# Editing a minibinder against a Halobacteriales RNA-binding protein

The starting design is an 88-residue minibinder aimed at an RNA-binding protein from Halobacteriales, whose sequence here may be a single domain. Every structure and outcome below is a computational prediction, not a measurement.

Target sequence: MSDDDAREGRFLVTHADEESAVLKDVDRGQVHTLADNPGVEAGDILEGAVEPEPPMEVTYALVEVETRRHPTVEESPEPPTAQEREVAADQPEGEVTRTERAGTGELHVLTVPEGETEAAVADVLEDEATLARAARLGIERVEVRSEPGVVSVRYLP

Starting design: MRRRRSLEERARALRRINRKILMGILGSNPRRRELIERFLEVRRRMGDPERAFRDFSEILQLASRAKEEGDEAALERELERYIRRRRR

Modelled complex:
Amino acid sequence: MSDDDAREGRFLVTHADEESAVLKDVDRGQVHTLADNPGVEAGDILEGAVEPEPPMEVTYALVEVETRRHPTVEESPEPPTAQEREVAADQPEGEVTRTERAGTGELHVLTVPEGETEAAVADVLEDEATLARAARLGIERVEVRSEPGVVSVRYLP
Amino acid sequence: MRRRRSLEERARALRRINRKILMGILGSNPRRRELIERFLEVRRRMGDPERAFRDFSEILQLASRAKEEGDEAALERELERYIRRRRR
Repeated sequence: MSDDDAREGRFLVTHADEESAVLKDVDRGQVHTLADNPGVEAGDILEGAVEPEPPMEVTYALVEVETRRHPTVEESPEPPTAQEREVAADQPEGEVTRTERAGTGELHVLTVPEGETEAAVADVLEDEATLARAARLGIERVEVRSEPGVVSVRYLP
Repeated sequence: MRRRRSLEERARALRRINRKILMGILGSNPRRRELIERFLEVRRRMGDPERAFRDFSEILQLASRAKEEGDEAALERELERYIRRRRR
């Protein structure tokens, strides 16, 4: 098949079952439905290429996979670090501070009403955007720490 | 083991994926849940798997956009449009 139709990209598998899958290009935002699942799972991050399937060209085939990663997103029993608490103390409720880590990864400190902390953690753990950012950063795990009013989202290699 | 799926089998798979995604975005109230089920049933009953593939794929694109933009009402209107145009 012609490479002229292939679209290279970085894809998050947002949905999958035994028969089909949905990939989202994390850089361009395009969704590519695979009518035949070649063995990918939701949460996979793929670097590769997709190509429209004839004759309808409304679904795609995954034609190249250079890398396949599956970052973990997990809640930690550890509280936010002292530094993260200092950041939280200096920012308005409802704000997020994003800091680049030395080397690879990012740190996000969220401040929320104390009664909303558990919901905020659940949102981060379930949010497709968390994995999409992990994909763009090229990291292997996301660790979520919290205490009343403070959520630390740690994108780590 | 890999095998070729019939067009009908693949349409069923897309229908399942559509249901899952739409329920995740709109499924918070009974009226919206009923709308989703009606859309999926109308597409199944049309008996045109190629059109079903097209419609299901297009709805997935719209769902992704609606989720990013927080515009659930736009997605709801699209589902109603698909039901209306295809019920005959």

The binder lays its first and third helices across the target's strands and loops. On helix 1, I17 and I21 rest against target H15, while R10, R16 and the loop residue R5 pair with acidic side chains among target D17, E19 and D36. Helix 3 runs from the target's M56 and V58, past T33 and V31, to K24 and E128. Each variant is compared with the working design, the best one so far.

1. I21N/Q61Y ranks worse than the starting design. Binder I21 had leaned on target H15, and Q61 had lain against target V31, hydrogen bonding to its backbone. The variant cannot be placed reliably on the target. Losing either the hydrophobic contact or the amide's hydrogen bond could be responsible.

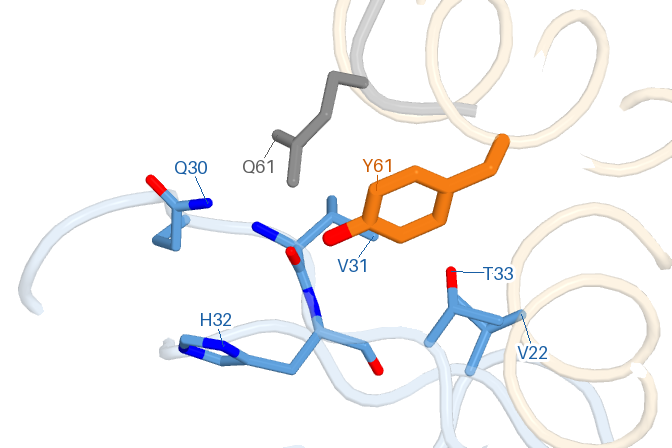
Q61Y laid onto the earlier design's pose near target V22, V31 and T33, with the old side chain gray, the new one orange and target residues blue. The close-ups each come from a single predicted structure, whose polar contacts are dashed; the text counts only contacts that most of the models share.

2. I17Q/I21N gives a predicted loss. Both edits put polar amides on helix 1 where isoleucines had covered target H15 and, in the case of I17, A16. No dependable pose emerges. Amides are costly to bury without partners, so this patch may need nonpolar cover, though the two edits cannot be separated.

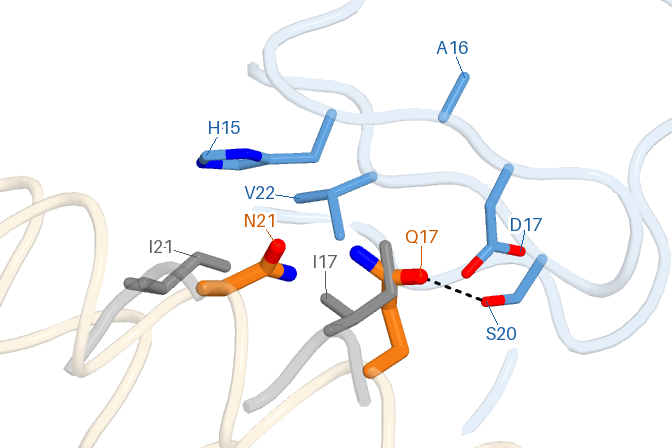
I17Q and I21N beside target H15, A16, D17, S20 and V22.

3. With L60I/Q61N, the binder is less likely to bind, by the model. On helix 3, L60 had touched target T33 and Q61 had reached the backbone of target V31. Asparagine is a carbon shorter than glutamine and might fall short of that hydrogen bond, but the variant's position is too uncertain to check.

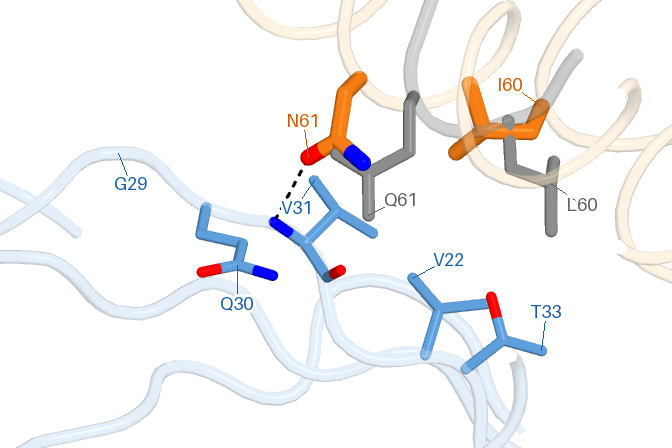
L60I and Q61N near target V22, G29, V31 and T33.

4. R5E ranks worse. The binder's loop arginine had rested on target E19 and formed a salt bridge with target D36. The model finds no convincing placement for the variant. A plausible cause is that glutamate brings a negative charge to an already acidic surface, turning attraction into repulsion.

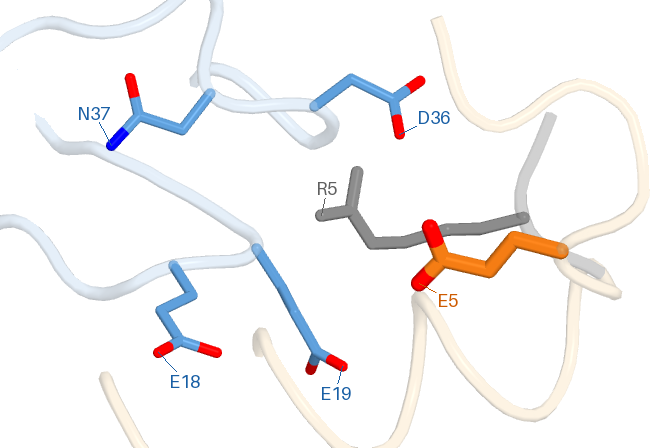
R5E laid onto the earlier design's pose, near target E18, E19, D36 and N37.

5. I17Y comes out as a predicted loss. The isoleucine had sat against target H15 and A16, whereas the tyrosine variant has no trustworthy pose. Tyrosine carries a polar hydroxyl at the tip of its ring, and that group may be hard to accommodate here.

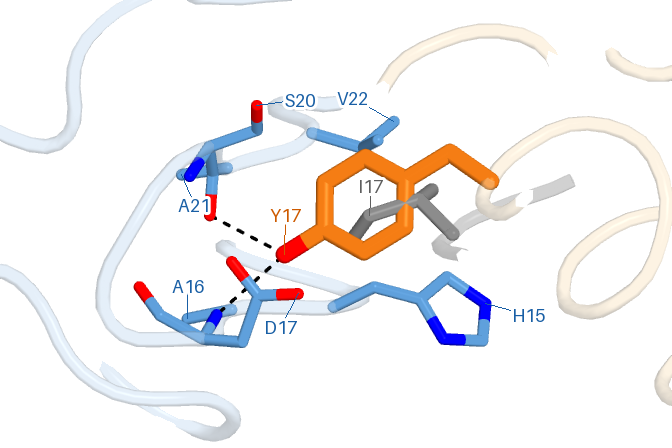
I17Y among target H15, A16, D17, S20, A21 and V22.

6. The model ranks R54L/S57Y worse. Binder R54 had no consistent partner, while its helix 3 neighbor S57 touched target V58. A tyrosine could crowd a spot that fits serine, but with paired edits and no reliable pose, that remains a guess.

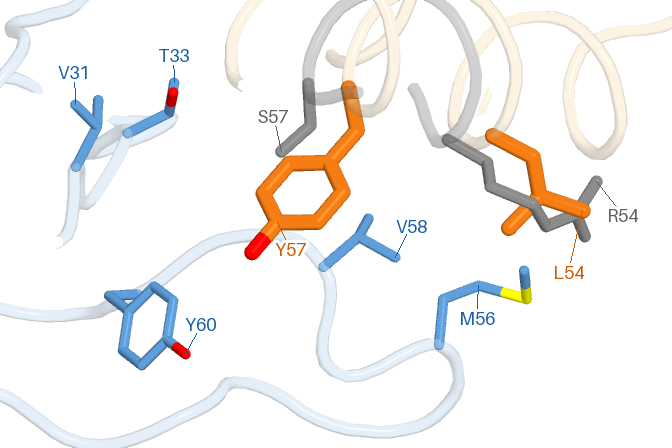
R54L and S57Y near target V31, T33, M56, V58 and Y60.

7. E68Y makes binding less likely, by the model. Binder E68, on helix 3, had formed a salt bridge with target K24, and the variant no longer settles into a clear position. A bulky, uncharged ring is probably a poor substitute for a compact polar partner to that lysine.

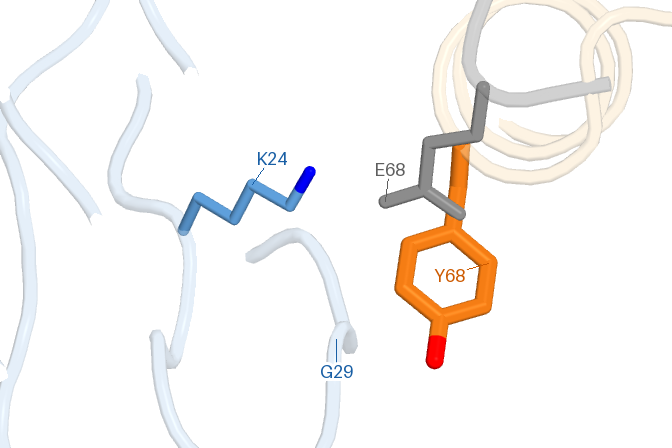
E68Y near target K24 and G29.

8. N18A brings a predicted gain and becomes the working design. Neither side chain at this helix 1 position holds a lasting contact with the target, so direct contacts do not explain the result. Alanine favors helices more than asparagine does and may steady this one. Elsewhere, binder L14 meets target T33, I21 reaches target V22, and Q61 hydrogen bonds to the backbone of target G29. The binder's R16 lets go of target D17, and L60 drifts from target T33.

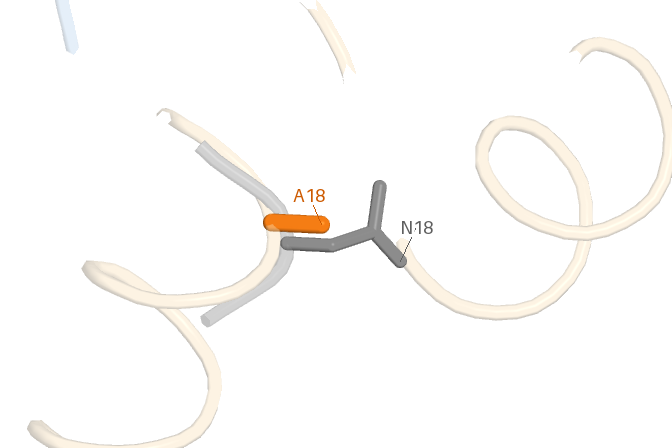
N18A, with no target residue close enough to be drawn.

9. R10K/L60I ranks far better, and both edits are carried forward. On helix 1, R10 had been touching target A35 and pairing with target E53; K10 forms salt bridges with both D36 and E53. On helix 3, L60 had only grazed target V22, V31 and T33, whereas I60 sits firmly against V22. Isoleucine branches closer to the backbone, which may suit that valine. Binder R54 also meets target M56, while I21 leaves target V22 and the hydrogen bonds from Q61 to target G29 and from S64 to target K24 disappear.

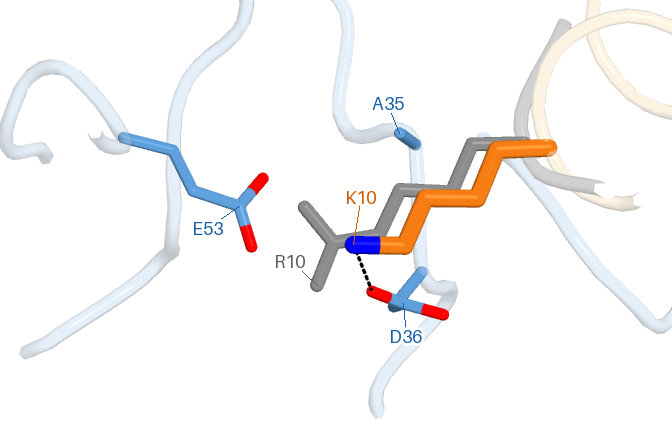
R10K beside target A35, D36 and E53.

10. K10R leaves the ranking about the same, so the working design keeps lysine. Arginine makes the same salt bridges to target D36 and E53, although binder L14 loses touch with target T33. Either positive side chain seems to serve. Because this variant undoes R10K and retains L60I, it points to I60 as the main source of the previous gain. It also casts suspicion on Q61N in variant 3, though that was made in a different background.

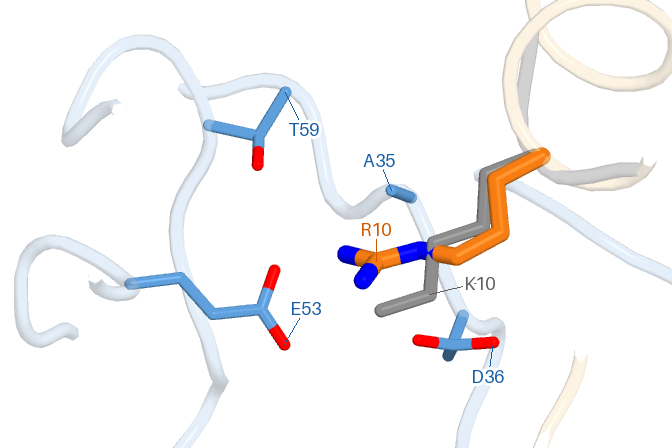
K10R beside target A35, D36, E53 and T59.

11. L7K/K67Q produces a large predicted loss. Binder L7, on helix 1, had rested on target M56, and the lysine replacing it finds no steady partner. On helix 3, K67 had a salt bridge with target E128, which glutamine only brushes. Binder K10 also loses target E53, and F53 loses target A35 and V58, although R16 regains target D17. Giving up a hydrophobic contact and a charge pair could each hurt, and their shares are unknown.

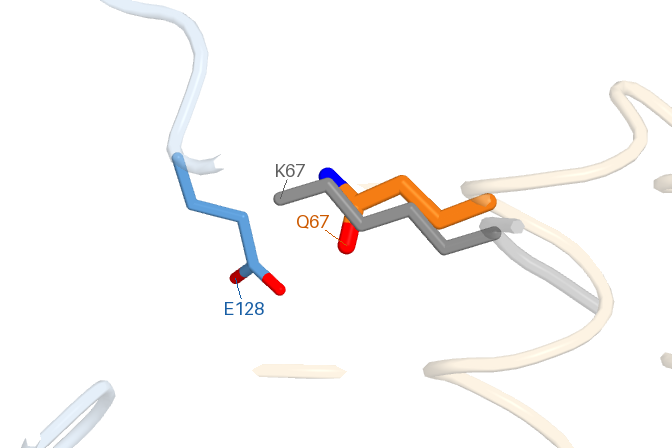
K67Q next to target E128.

12. I21F ranks far worse. The phenylalanine keeps isoleucine's contact with target H15 and adds one with V22. However, binder I17, a turn away, comes off target A16 and A21, and K10 loses its salt bridge to target E53. The larger ring may prop helix 1 out of position, gaining a local contact at its neighbors' expense.

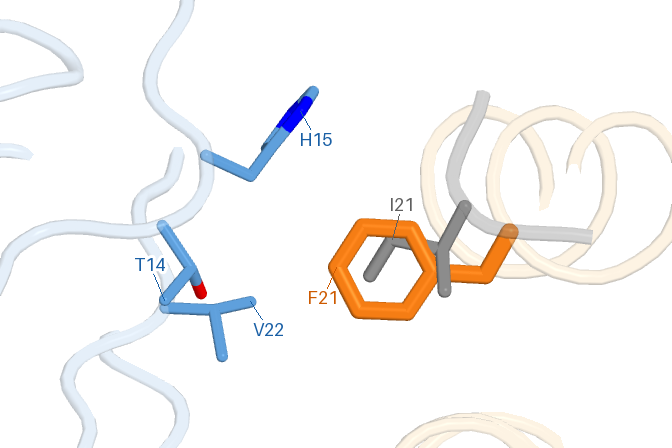
I21F beside target T14, H15 and V22.

13. I17V is a predicted loss. Isoleucine had nestled among target H15, A16, S20, A21 and V22, but valine only skims D17, S20 and V22. A restored salt bridge from binder R16 to target D17 does not compensate. Valine is just one carbon smaller, which suggests that this site needs a side chain long enough to fill it.

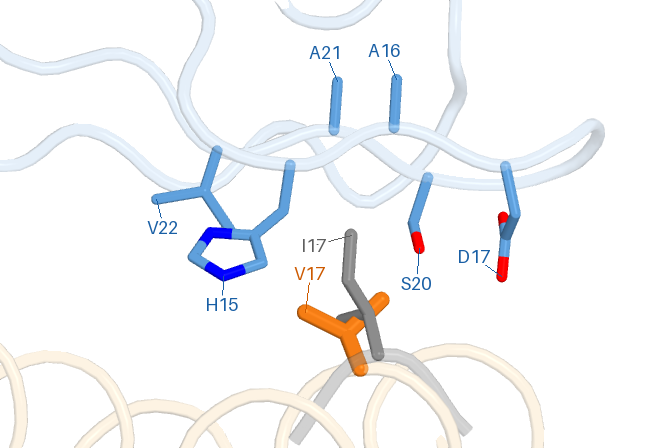
I17V among target H15, A16, D17, S20, A21 and V22.

14. R54L/S64D is more likely to bind, by the model, and becomes the working design. Binder L54 keeps the arginine's contact with target M56 and adds V58, a good chemical match for leucine. Where S64 had scarcely reached target K24 and V31, D64 lies against both and forms a salt bridge with K24, despite the like charge of target E128 nearby. Binder R5 gains a salt bridge to target E19, and L14 leaves target T33. Either edit could drive the gain, but the presence of L54 here makes S57Y the likelier problem in variant 6.

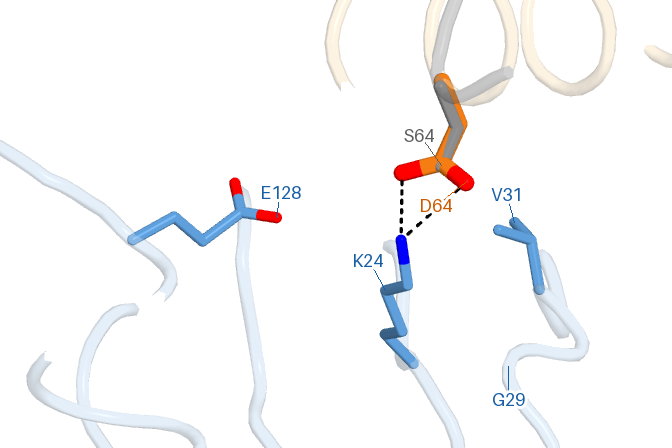
S64D near target K24, G29, V31 and E128.

15. I17F/E68S shows no clear predicted change and is not kept. Binder F17 covers the same target residues as isoleucine, plus D17. S68 trades the salt bridge with target K24 for hydrogen bonds to K24 and E128. Binder D64 picks up target T14 and H15, while S57 leaves target V58, I60 leaves target V22, and R5 loses a backbone hydrogen bond to target E19. The edits may offset each other, but a ring appears tolerable at position 17, hinting that the hydroxyl was tyrosine's drawback.

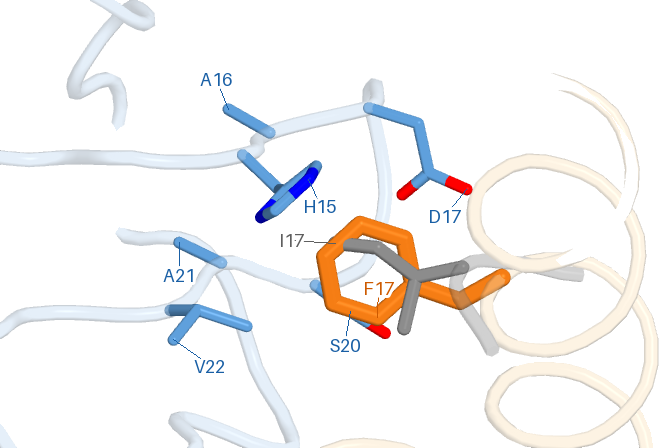
I17F among target H15, A16, D17, S20, A21 and V22.

16. A13N/F53L ranks about level with the working design, which stays as it is. On helix 1, N13 retains alanine's contact with target E19 and adds hydrogen bonds involving backbone atoms to target S20 and A35. On helix 3, L53 holds target M56, V58 and T59 but lacks phenylalanine's contact with A35. Binder L14 gains target T33 and T59, while R5 loses its hydrogen bonds to the target backbone and R16 its salt bridge to target E19. The exchanges seem to cancel.

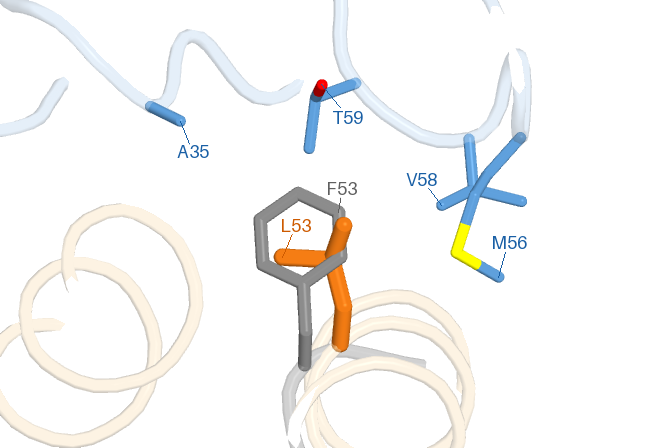
F53L beside target A35, M56, V58 and T59.

17. For R5E/K20W, the predicted loss is large. Binder R5 had salt bridges with target E19 and D36 and hydrogen bonds to the backbone of E19 and A35; glutamate keeps none of them. On helix 1, W20 lies against target H15 and A16 in place of lysine's hydrogen bond to the A16 backbone. Binder I17 loses target A16 and A21, L14 shifts from target A35 to T33, and R16 pairs with target D17. R5E ranked worse alone, so it probably contributes, and the tryptophan may also displace I17.

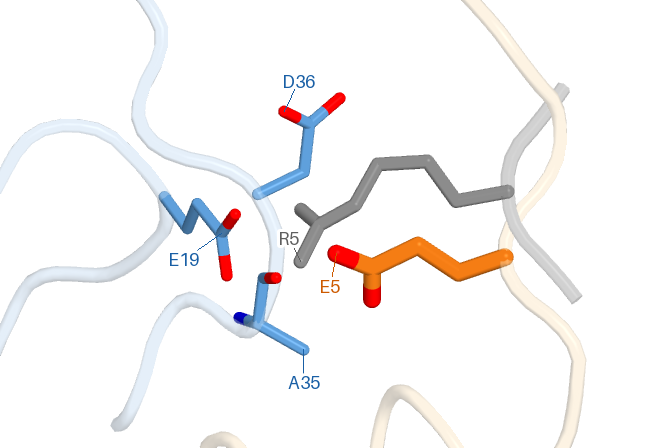
R5E near target E19, A35 and D36.

The best design overall is variant 14, carrying R10K/N18A/R54L/L60I/S64D. It ranks far better than the start, and its interface is predicted with confidence.

Final design: MRRRRSLEEKARALRRIARKILMGILGSNPRRRELIERFLEVRRRMGDPERAFLDFSEIIQLADRAKEEGDEAALERELERYIRRRRR

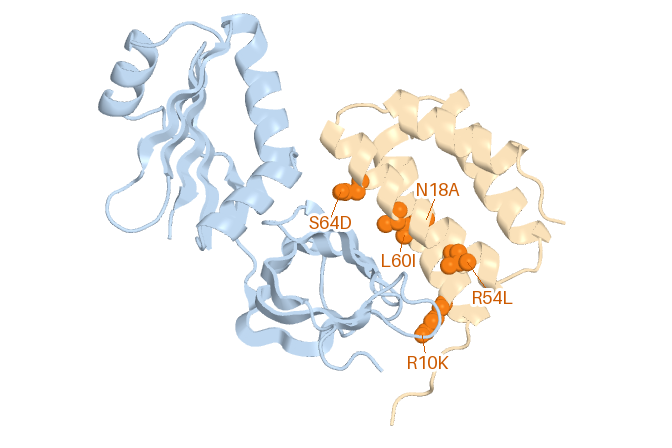
The final complex, with the target pale blue, the binder pale orange and side chains that differ from the start shown as orange spheres.

For this target, the predictions favor a closely fitted hydrophobic center. Binder position 17 needs a nonpolar side chain that fills the site around target H15, A16 and V22: isoleucine works, and phenylalanine may too. Isoleucine also suits position 21 against target H15 and position 60 against target V22. F53 and L54 cover target M56 and V58, with a small S57 alongside. Glutamine at 61 reaches the target's V31 backbone, and alanine at 18 appears to help indirectly.

Around that center, the predictions favor complementary charges: arginine at binder position 5 and lysine or arginine at 10 for the target's acidic E19, D36 and E53. The best design also offers D64 and E68 to target K24, and K67 to target E128. The predictions argue against an acid at binder position 5, valine or tyrosine at 17, phenylalanine at 21 and tyrosine at 68. On the weaker evidence of paired edits, it is also best to avoid polar amides at 17 and 21, tyrosine at 57, replacing Q61, and giving up L7 and K67 together.